An aspartate on one of the target's helices anchors the most distinctive corner of this site, where a tyrosine and an arginine from the starting binder converge on its carboxylate. The target is a histidine kinase/HSP90-like ATPase domain-containing protein from Eubacteriales, possibly just one domain of it, and the binder is a 79-residue helical minibinder. Every structure and binding effect here is predicted by computation, and none has been measured.

Target sequence: MADFIKFTVTGKPEYIQVVRMGIATLAGNVGFDVEAVDDIKLAVDEACKAITCHGFNSWTNMYEVSCELQEDKMTIAVTDVGDGRSITKEYCPCKNCPQDGDLAMVVIKTLMDQVEIKAMYGEQKSIVMVKSK

Starting binder: SEEEERRLIEYIKRLYDRLYDQLLKDGIISPDSPDEEIEELLMKMYDSLEEASESFKRIMRPVIREFIRDLIKEKKRQQ

A model of the two together, with the target as the first chain:
């Protein structure tokens, strides 16, 4: 039987650290070693940045992070579930905008065993990542 | 703490070895890419790390840069 945890989060970049630490806690509790937990933390960071950033000091108003915990693997999906409204401020939350997507995906591919980008109806973007023990 | 810093440095070194190979695999860099371009990419990834404080990243930046330069030389020697 697989366990399932879901977070629903406002797209503000400061909340990414809450997601990171929550997922890291789950990974540690189900027996991933320290290096695997570090890999998962960084991958989640990159995925959340990639999903939330709309560029030019704006980001999605809402995203979801779902985590499926299985005996020998952890599957994490980060999905933009915004309603079309963007949160905008005067500054970009990161220097390396993930609009090109190449560097973020390179990092995630390095850290996780499987990575897939899913799109539903062209507007709902999801990054799905798998880490095996 | 000093132990946590040591662990983080060792993790970063192993991570950059893995990132180099992934950059080649994905075609972002090639054997012909200038060393300076590869270094700039890897330093950009270092600067964007969220898990480390800005003061730690600033202090360790010269150490990481020198490691990256040595990594690039070693990787190209193996080609």
């Amino acid at each position: 039987m697989a366990d399932f945890i879901k977070f629903t989060v406002t797209g503000k970049p400061e909340y990414i650290q809450v997601v990171r630490m929550g997922i890291a806690t789950l990974a540690g509790n189900v027996g991933f070693d320290v290096e695997a937990v570090d890999d998962i933390k960084l991958a989640v960071d990159e995925a959340c940045k990639a999903i939330t950033c709309h560029g030019f000091n704006s980001w999605t108003n809402m995203y979801e992070v779902s985590c499926e915990l299985q005996e020998d693997k952890m599957t994490i999906a980060v999905t933009d579930v915004g309603d079309g409204r963007s949160i905008t401020k005067e500054y970009c939350p990161c220097k390396n905008c993930p609009q090109d997507g190449d560097l973020a995906m390179v990092v995630i591919k390095t850290l996780m065993d499987q990575v897939e980008i899913k799109a539903m109806y062209g507007e709902q973007k999801s990054i799905v990542m798998v880490k095996s023990k | 703490s000093e132990e946590e810093e040591r662990r983080l440095i060792e993790y970063i070194k192993r991570l950059y070895d893995r990132l180099y190979d992934q950059l080649l695999k994905d075609g972002i860099i090639s054997p012909d890419s200038p060393d300076e371009e590869i270094e700039e990419l890897l330093m950009k990834m270092y600067d964007s790390l969220e898990e480390a404080s800005e003061s730690f990243k600033r202090i360790m930046r010269p150490v990481i840069r020198e490691f990256i330069r040595d990594l690039i030389k070693e990787k190209k020697r193996q080609q």

That aspartate is D39, which forms an acidic patch with the target's E35 and D38. The binder's first helix meets the patch with R7, Y11, R14 and R18, then continues across the target's V106, V107, K109 and T110. Its second helix touches target L103, and the following loop reaches target K41 and L42. All replacements are in the binder, and each trial builds on the best design so far, which I call the parent sequence.

Trial 1 makes R14I, L41R and K44L, and the predicted binding call is weakened relative to the parent sequence. I14 cannot keep the arginine's salt bridge to target E35, and R41 only grazes target L103, where leucine had packed. L44 picks up packing on L103, but apparently that does not cover the losses.

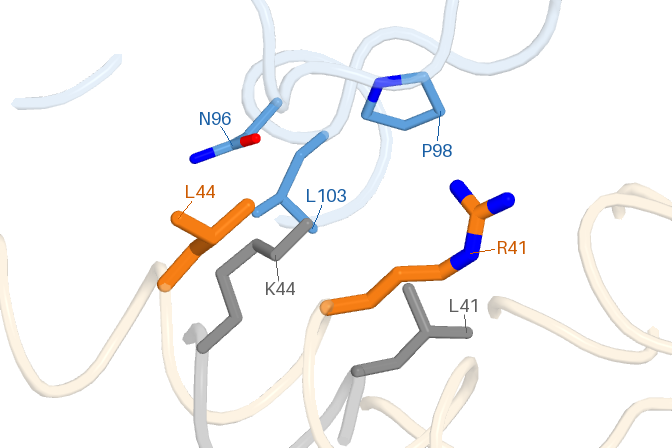
K44L and L41R near target N96, P98 and L103, with old side chains gray, new ones orange and target residues blue. Each close-up shows one of several predicted models, with close polar atoms joined by dashes; a bond that most other predictions lack is treated as absent in the text.

When Y11W, R14F and L15I enter the parent sequence in trial 2, predicted binding declines sharply. In the parent, Y11 lies against the target's acidic patch and hydrogen bonds to D39, R14 pairs with E35, and L15 brushes L42, T110 and L111. The variant has no reliable bound structure, so I can only infer that losing the hydroxyl and the positive charge suits this patch poorly.

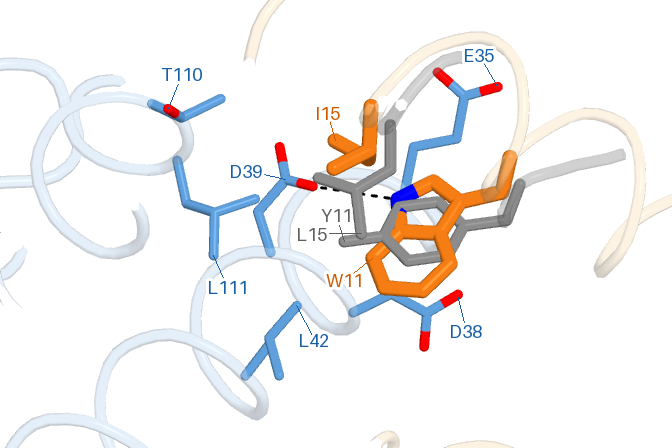
Y11W and L15I with target E35, D38, D39, L42, T110 and L111.

Here's the takeaway for trial 3, with Y11S, K44E and E51D: predicted binding deteriorates badly. Again the model cannot place the binder with confidence. Serine is too short to reproduce the tyrosine's packing, and aspartate may fall short of the salt bridge that E51 makes with target K41. Y11 is a suspect for the second time, though it never changes alone.

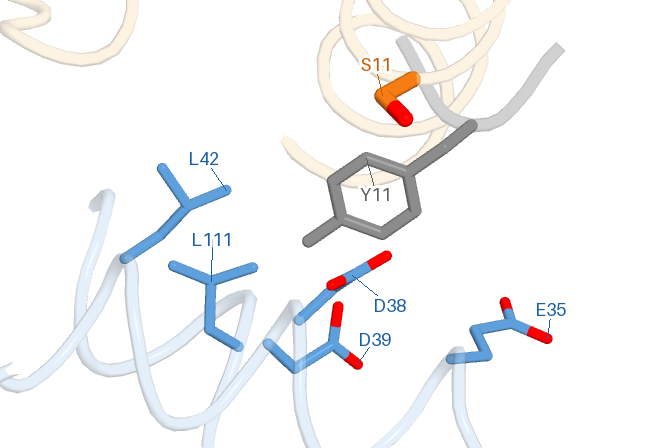
Y11S with target E35, D38, D39, L42 and L111.

What happens to predicted binding with I9L, D17S and I59R in trial 4 is that it goes up. None of these positions touches the target steadily, before or after, and the one new feature is binder E50 sitting near the like-charged target D45. The contacts don't explain the gain. All three replacements go into the parent sequence.

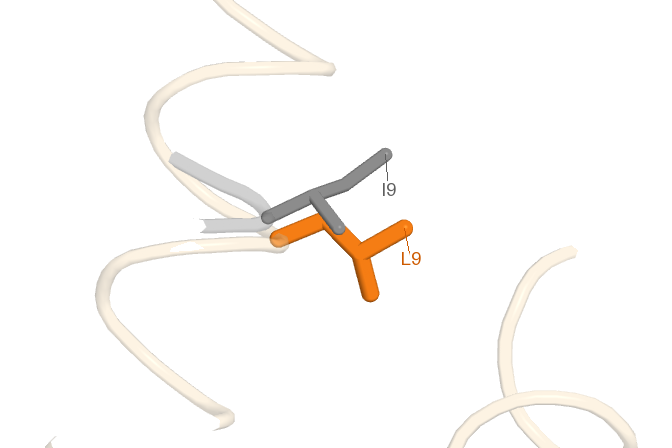
I9L, with no target residue close enough to draw.

For E2P and K44A in trial 5, the predicted affinity class is essentially unaltered. Binder position 2 stays clear of the target, and alanine gives up only the lysine's faint touch on target N96 and P98. That touch seems dispensable, and the parent stays as it is.

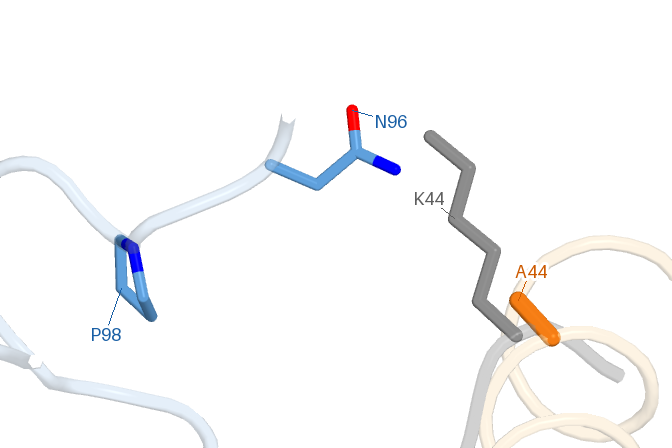
K44A with target N96 and P98.

Trial 6 pairs E2P with E50A, and the predicted call is about unchanged. Binder E50 packs on target D45 and K49, putting one acid beside another. Alanine removes that like-charge pairing and still packs on D45, while binder M45 gains contact with target V106. It looks sensible chemically, but yields no clear benefit and is not kept.

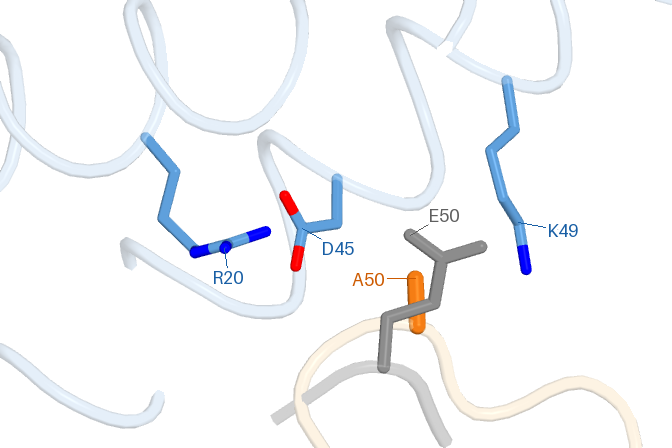
E50A with target R20, D45 and K49.

When L15V, R18L and E50R are introduced in trial 7, predicted binding holds steady. V15 packs on target L111 as leucine did. L18 rests on target T110 but loses the arginine's salt bridges to E35 and D39 and its hydrogen bond to the T110 backbone; it also takes a positive charge away from target K131. R50 gains a hydrogen bond to the backbone of target P13, though it now sits near the like-charged R20. Either the changes offset one another or R18 matters less than its contacts suggest.

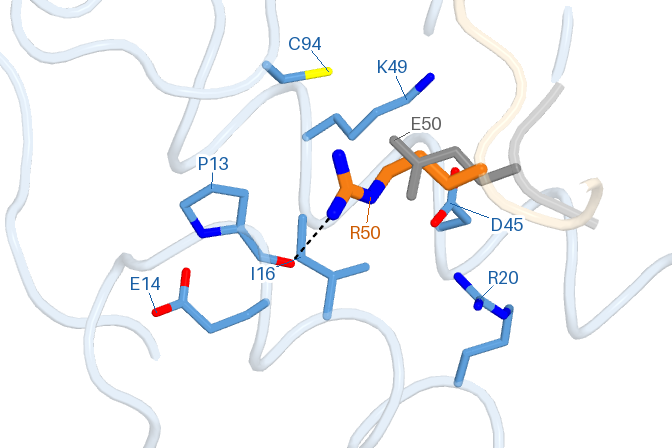
E50R with target P13, I16, R20, D45 and K49 among its neighbours.

The takeaway for R18Y, I28K and L49Y in trial 8 is that predicted binding deteriorates severely, with no trustworthy bound structure. Since leucine was tolerated at binder position 18, losing that charge is unlikely to be the whole story. Ring bulk there, a lysine near target L103 and V106, or a tyrosine replacing the leucine that packs on target L42 could each contribute.

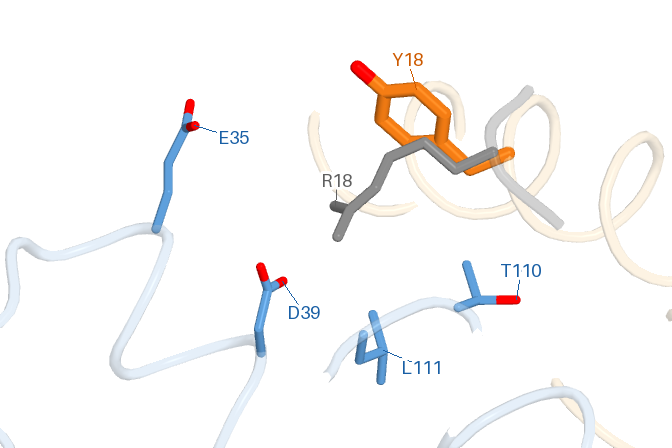
R18Y with target E35, D39, T110 and L111.

With L41I, M45Q and E50K in trial 9, predicted binding stays put. I41 preserves the packing on target L103, and Q45 packs on target V107, which methionine only skimmed. K50 lies against target D45 without forming a salt bridge. Neither positive replacement at binder position 50 has brought an advantage, so the parent stands.

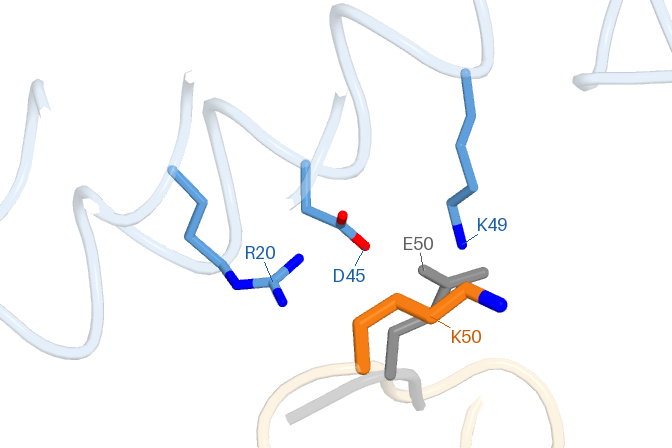
E50K with target R20, D45 and K49.

Trial 10 brings R14H, L19N and D26W, and the predicted affinity class is heavily compromised. The parent residues supply a salt bridge to target E35, packing on V107 and T110, and a salt bridge to K109, respectively. No dependable complex emerges for the variant. Removing charges at both ends of this stretch while making its middle polar plausibly undermines the whole helix's fit.

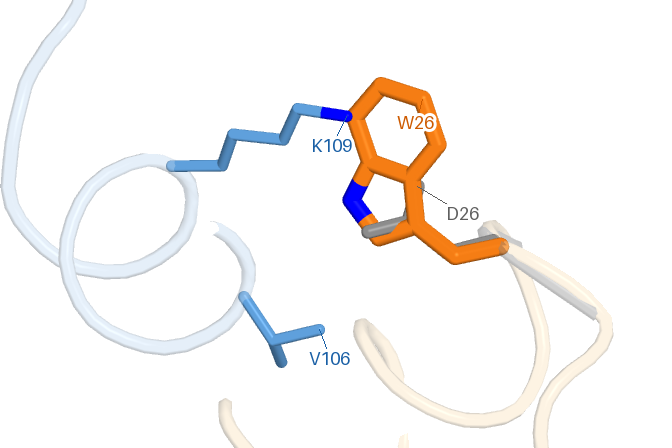
D26W laid onto the earlier design's pose, with target V106 and K109.

Trial 11 combines Y16M with E50A, and the predicted call is improved. A50 sheds the like-charge pairing with target D45 and only lightly touches R20, L42 and D45. Binder M45 gains packing on target V106, while binder L15 loses it on L111. Neither tyrosine nor methionine at binder position 16 contacts the target steadily. Since E50A made no clear difference alongside E2P, Y16M may help indirectly, but the contacts don't show how. Both are carried forward.

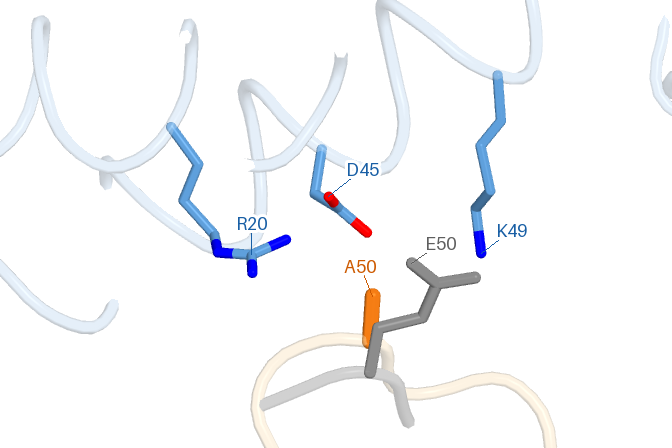
E50A with target R20, D45 and K49.

When R18H, I28Y and A50Y go into the parent sequence in trial 12, predicted binding declines. H18 loses the salt bridges to target E35 and D39 and scarcely reaches T110. Y28 adds a hydrogen bond to target D102 and packs on L103 and V106, while Y50 hydrogen bonds to the target's P13 backbone and packs on D45 and K49. New contacts evidently don't guarantee a gain. One possibility is that position 18 needs to lean on T110, as the tolerated leucine did.

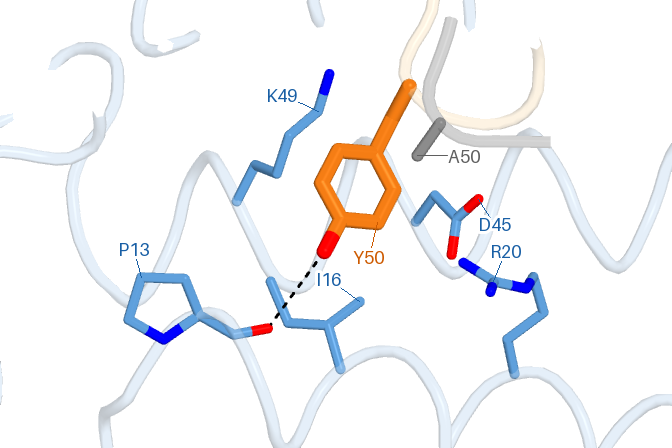
A50Y with target P13, I16, R20, D45 and K49.

Here's the takeaway for I38V and F67Y in trial 13: predicted binding holds steady. These conservative replacements sit in the binder's second and third helices, with no steady target contact before or after. Neither is kept.

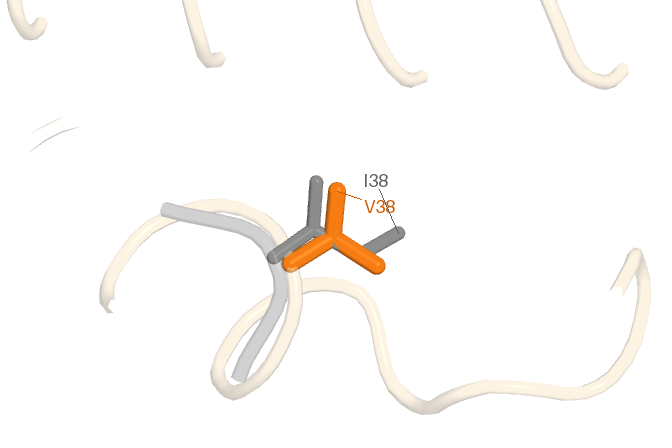
I38V, with no target residue near enough to show.

What happens with Q22W, L23W and E51Q in trial 14 is that predicted binding goes down a long way. The tryptophans keep the old contacts around target V106 and extend to T110 and L103, while Q51 trades the salt bridge with target K41 for packing on K41 and L42. Elsewhere, binder Y11 loses its packing on E35, D26 its salt bridge to K109, and L41 its packing on L103. Such scattered losses suggest that the large rings shift the binder.

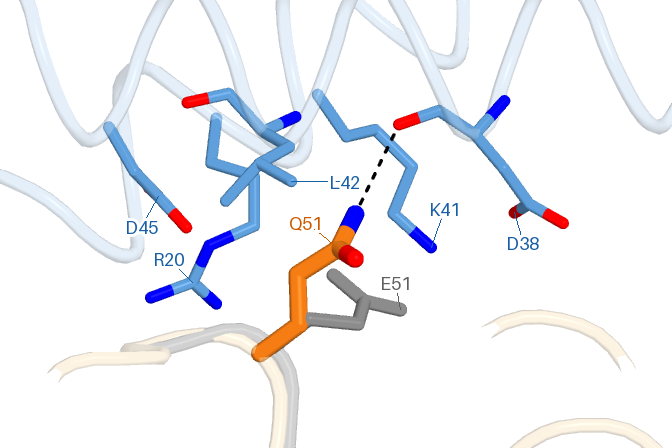
E51Q with target R20, D38, K41, L42 and D45.

For Q22W, D26Q and M45F in trial 15, the predicted affinity class is strongly compromised. W22 and F45 touch the same target residues as their predecessors, but Q26 loses hold of target K109. Binder Y11 also slips off E35, R18 loses its hydrogen bond to the T110 backbone, and L23 leaves V106. Again, added bulk seems to be paid for all along the first helix.

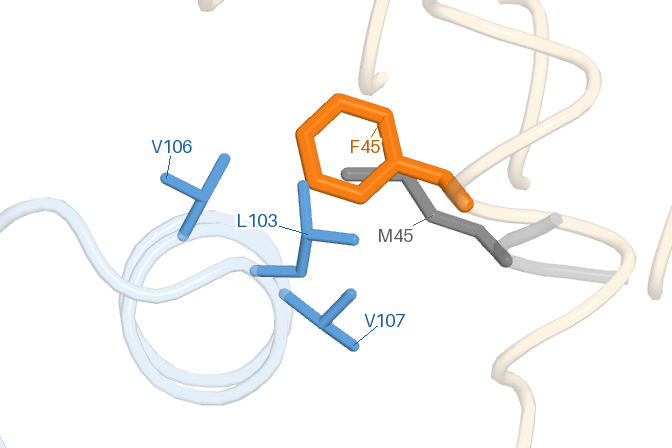
M45F with target L103, V106 and V107.

Trial 16 makes E2P, M45I and E51L, and the predicted call is improved. Binder E51 had a salt bridge to target K41 but sat near the like-charged D38; leucine gives up both and packs on D38, K41 and L42. I45 packs only on target V107, where methionine also reached L103 and V106. P2 makes no contact and has appeared in neutral trials. I suspect the leucine, which can cover both L42 and the hydrocarbon stem of K41, but nothing isolates it. All three join the parent sequence.

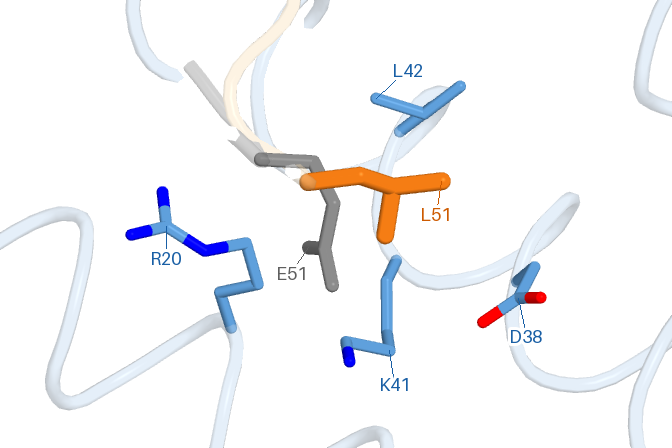
E51L with target R20, D38, K41 and L42.

When Q22L, S48G and L51G are introduced in trial 17, predicted binding declines. G51 loses the leucine's packing on target D38, K41 and L42, and L22 shifts from target V106 toward T110 while staying on K109. G48, like serine, hardly touches target E46 and K49. Binder L49 and A50 gain contacts, but Y11, L23 and I45 lose some. Besides removing packing, two glycines may loosen the end of the second helix and its loop.

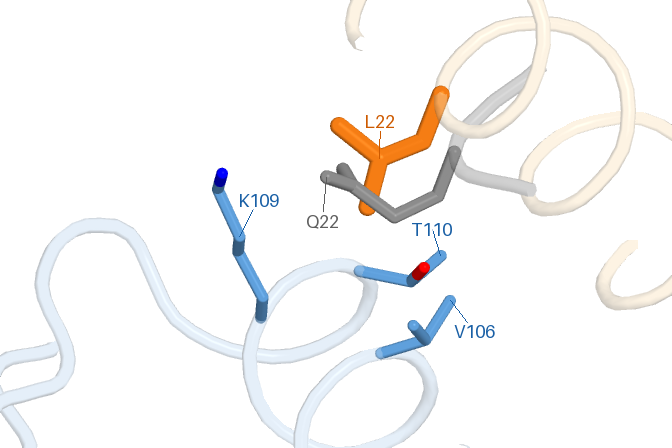
Q22L with target V106, K109 and T110.

The takeaway for R18K, Q22R and A50L in trial 18 is that predicted binding holds roughly steady. K18 keeps the salt bridge to target E35 and packs on T110, though it loses D39. R22 packs on target V106 and K109 as glutamine did, but puts a positive charge by K109, whose salt bridge to binder D26 disappears. L50 reaches target I16, D45 and K49. The losses appear tolerable or compensated, and the parent is retained.

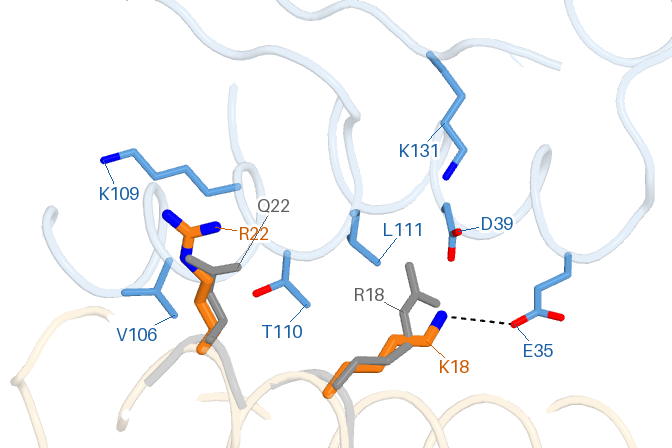
R18K and Q22R with target E35, D39, V106, K109, T110 and K131 among the surrounding residues.

With L19H, Q22W and I28H in trial 19, predicted binding goes down steeply. H19 still packs on target V107 and T110, W22 on V106 and K109, and H28 firms up a slight contact with V106, so the contacts alone don't explain the drop. Polar histidine may sit poorly against valines, and Q22W has accompanied a large predicted loss every time it has appeared.

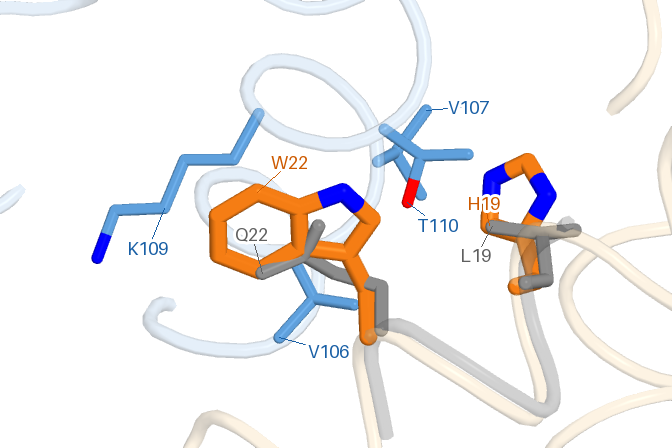
Q22W and L19H with target V106, V107, K109 and T110.

The best design overall comes from trial 16 and carries E2P, I9L, Y16M, D17S, M45I, E50A, E51L and I59R. It is predicted to bind far better than the start, with a confidently modelled interface.

Final binder: SPEEERRLLEYIKRLMSRLYDQLLKDGIISPDSPDEEIEELLMKIYDSLALASESFKRRMRPVIREFIRDLIKEKKRQQ

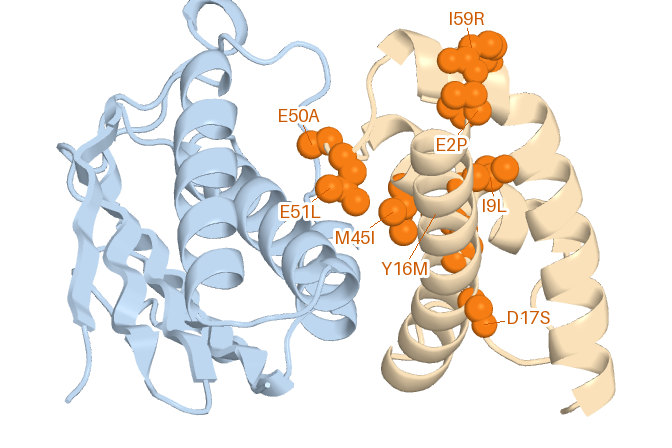
The whole final complex, with the target pale blue, the binder pale orange and side chains that differ from the start as orange spheres.

So what does this target want? At its acidic patch, the predictions favor keeping binder Y11 for packing and hydrogen bonding to D39, with R7 and R14 pairing with target D38 and E35. R7 is never varied, and every trial that replaces Y11 or R14 fares worse, always alongside other changes. Binder position 18 is more forgiving: arginine, lysine and leucine all reach target T110 and are tolerated, while histidine and tyrosine appear only in poorer designs.

Against target L103, V106 and V107, the predictions favor moderate aliphatic side chains, namely binder L19, L23, L41 and I45. Binder position 22 accepts a flexible glutamine or arginine, and D26 pairs with target K109, although that bridge can be lost without a clear cost. In the loop, the favored arrangement is L49 on target L42, a small A50 beside D45, and L51 across D38, K41 and L42.

The predictions argue against large rings around target V106, especially tryptophan at binder position 22, against polar replacements for L19, and against cutting L51 back to glycine. Most of this evidence comes from grouped replacements, and some predicted gains involve positions that make no steady target contact, so judge a design by how the whole binder sits as well as by the contacts it adds.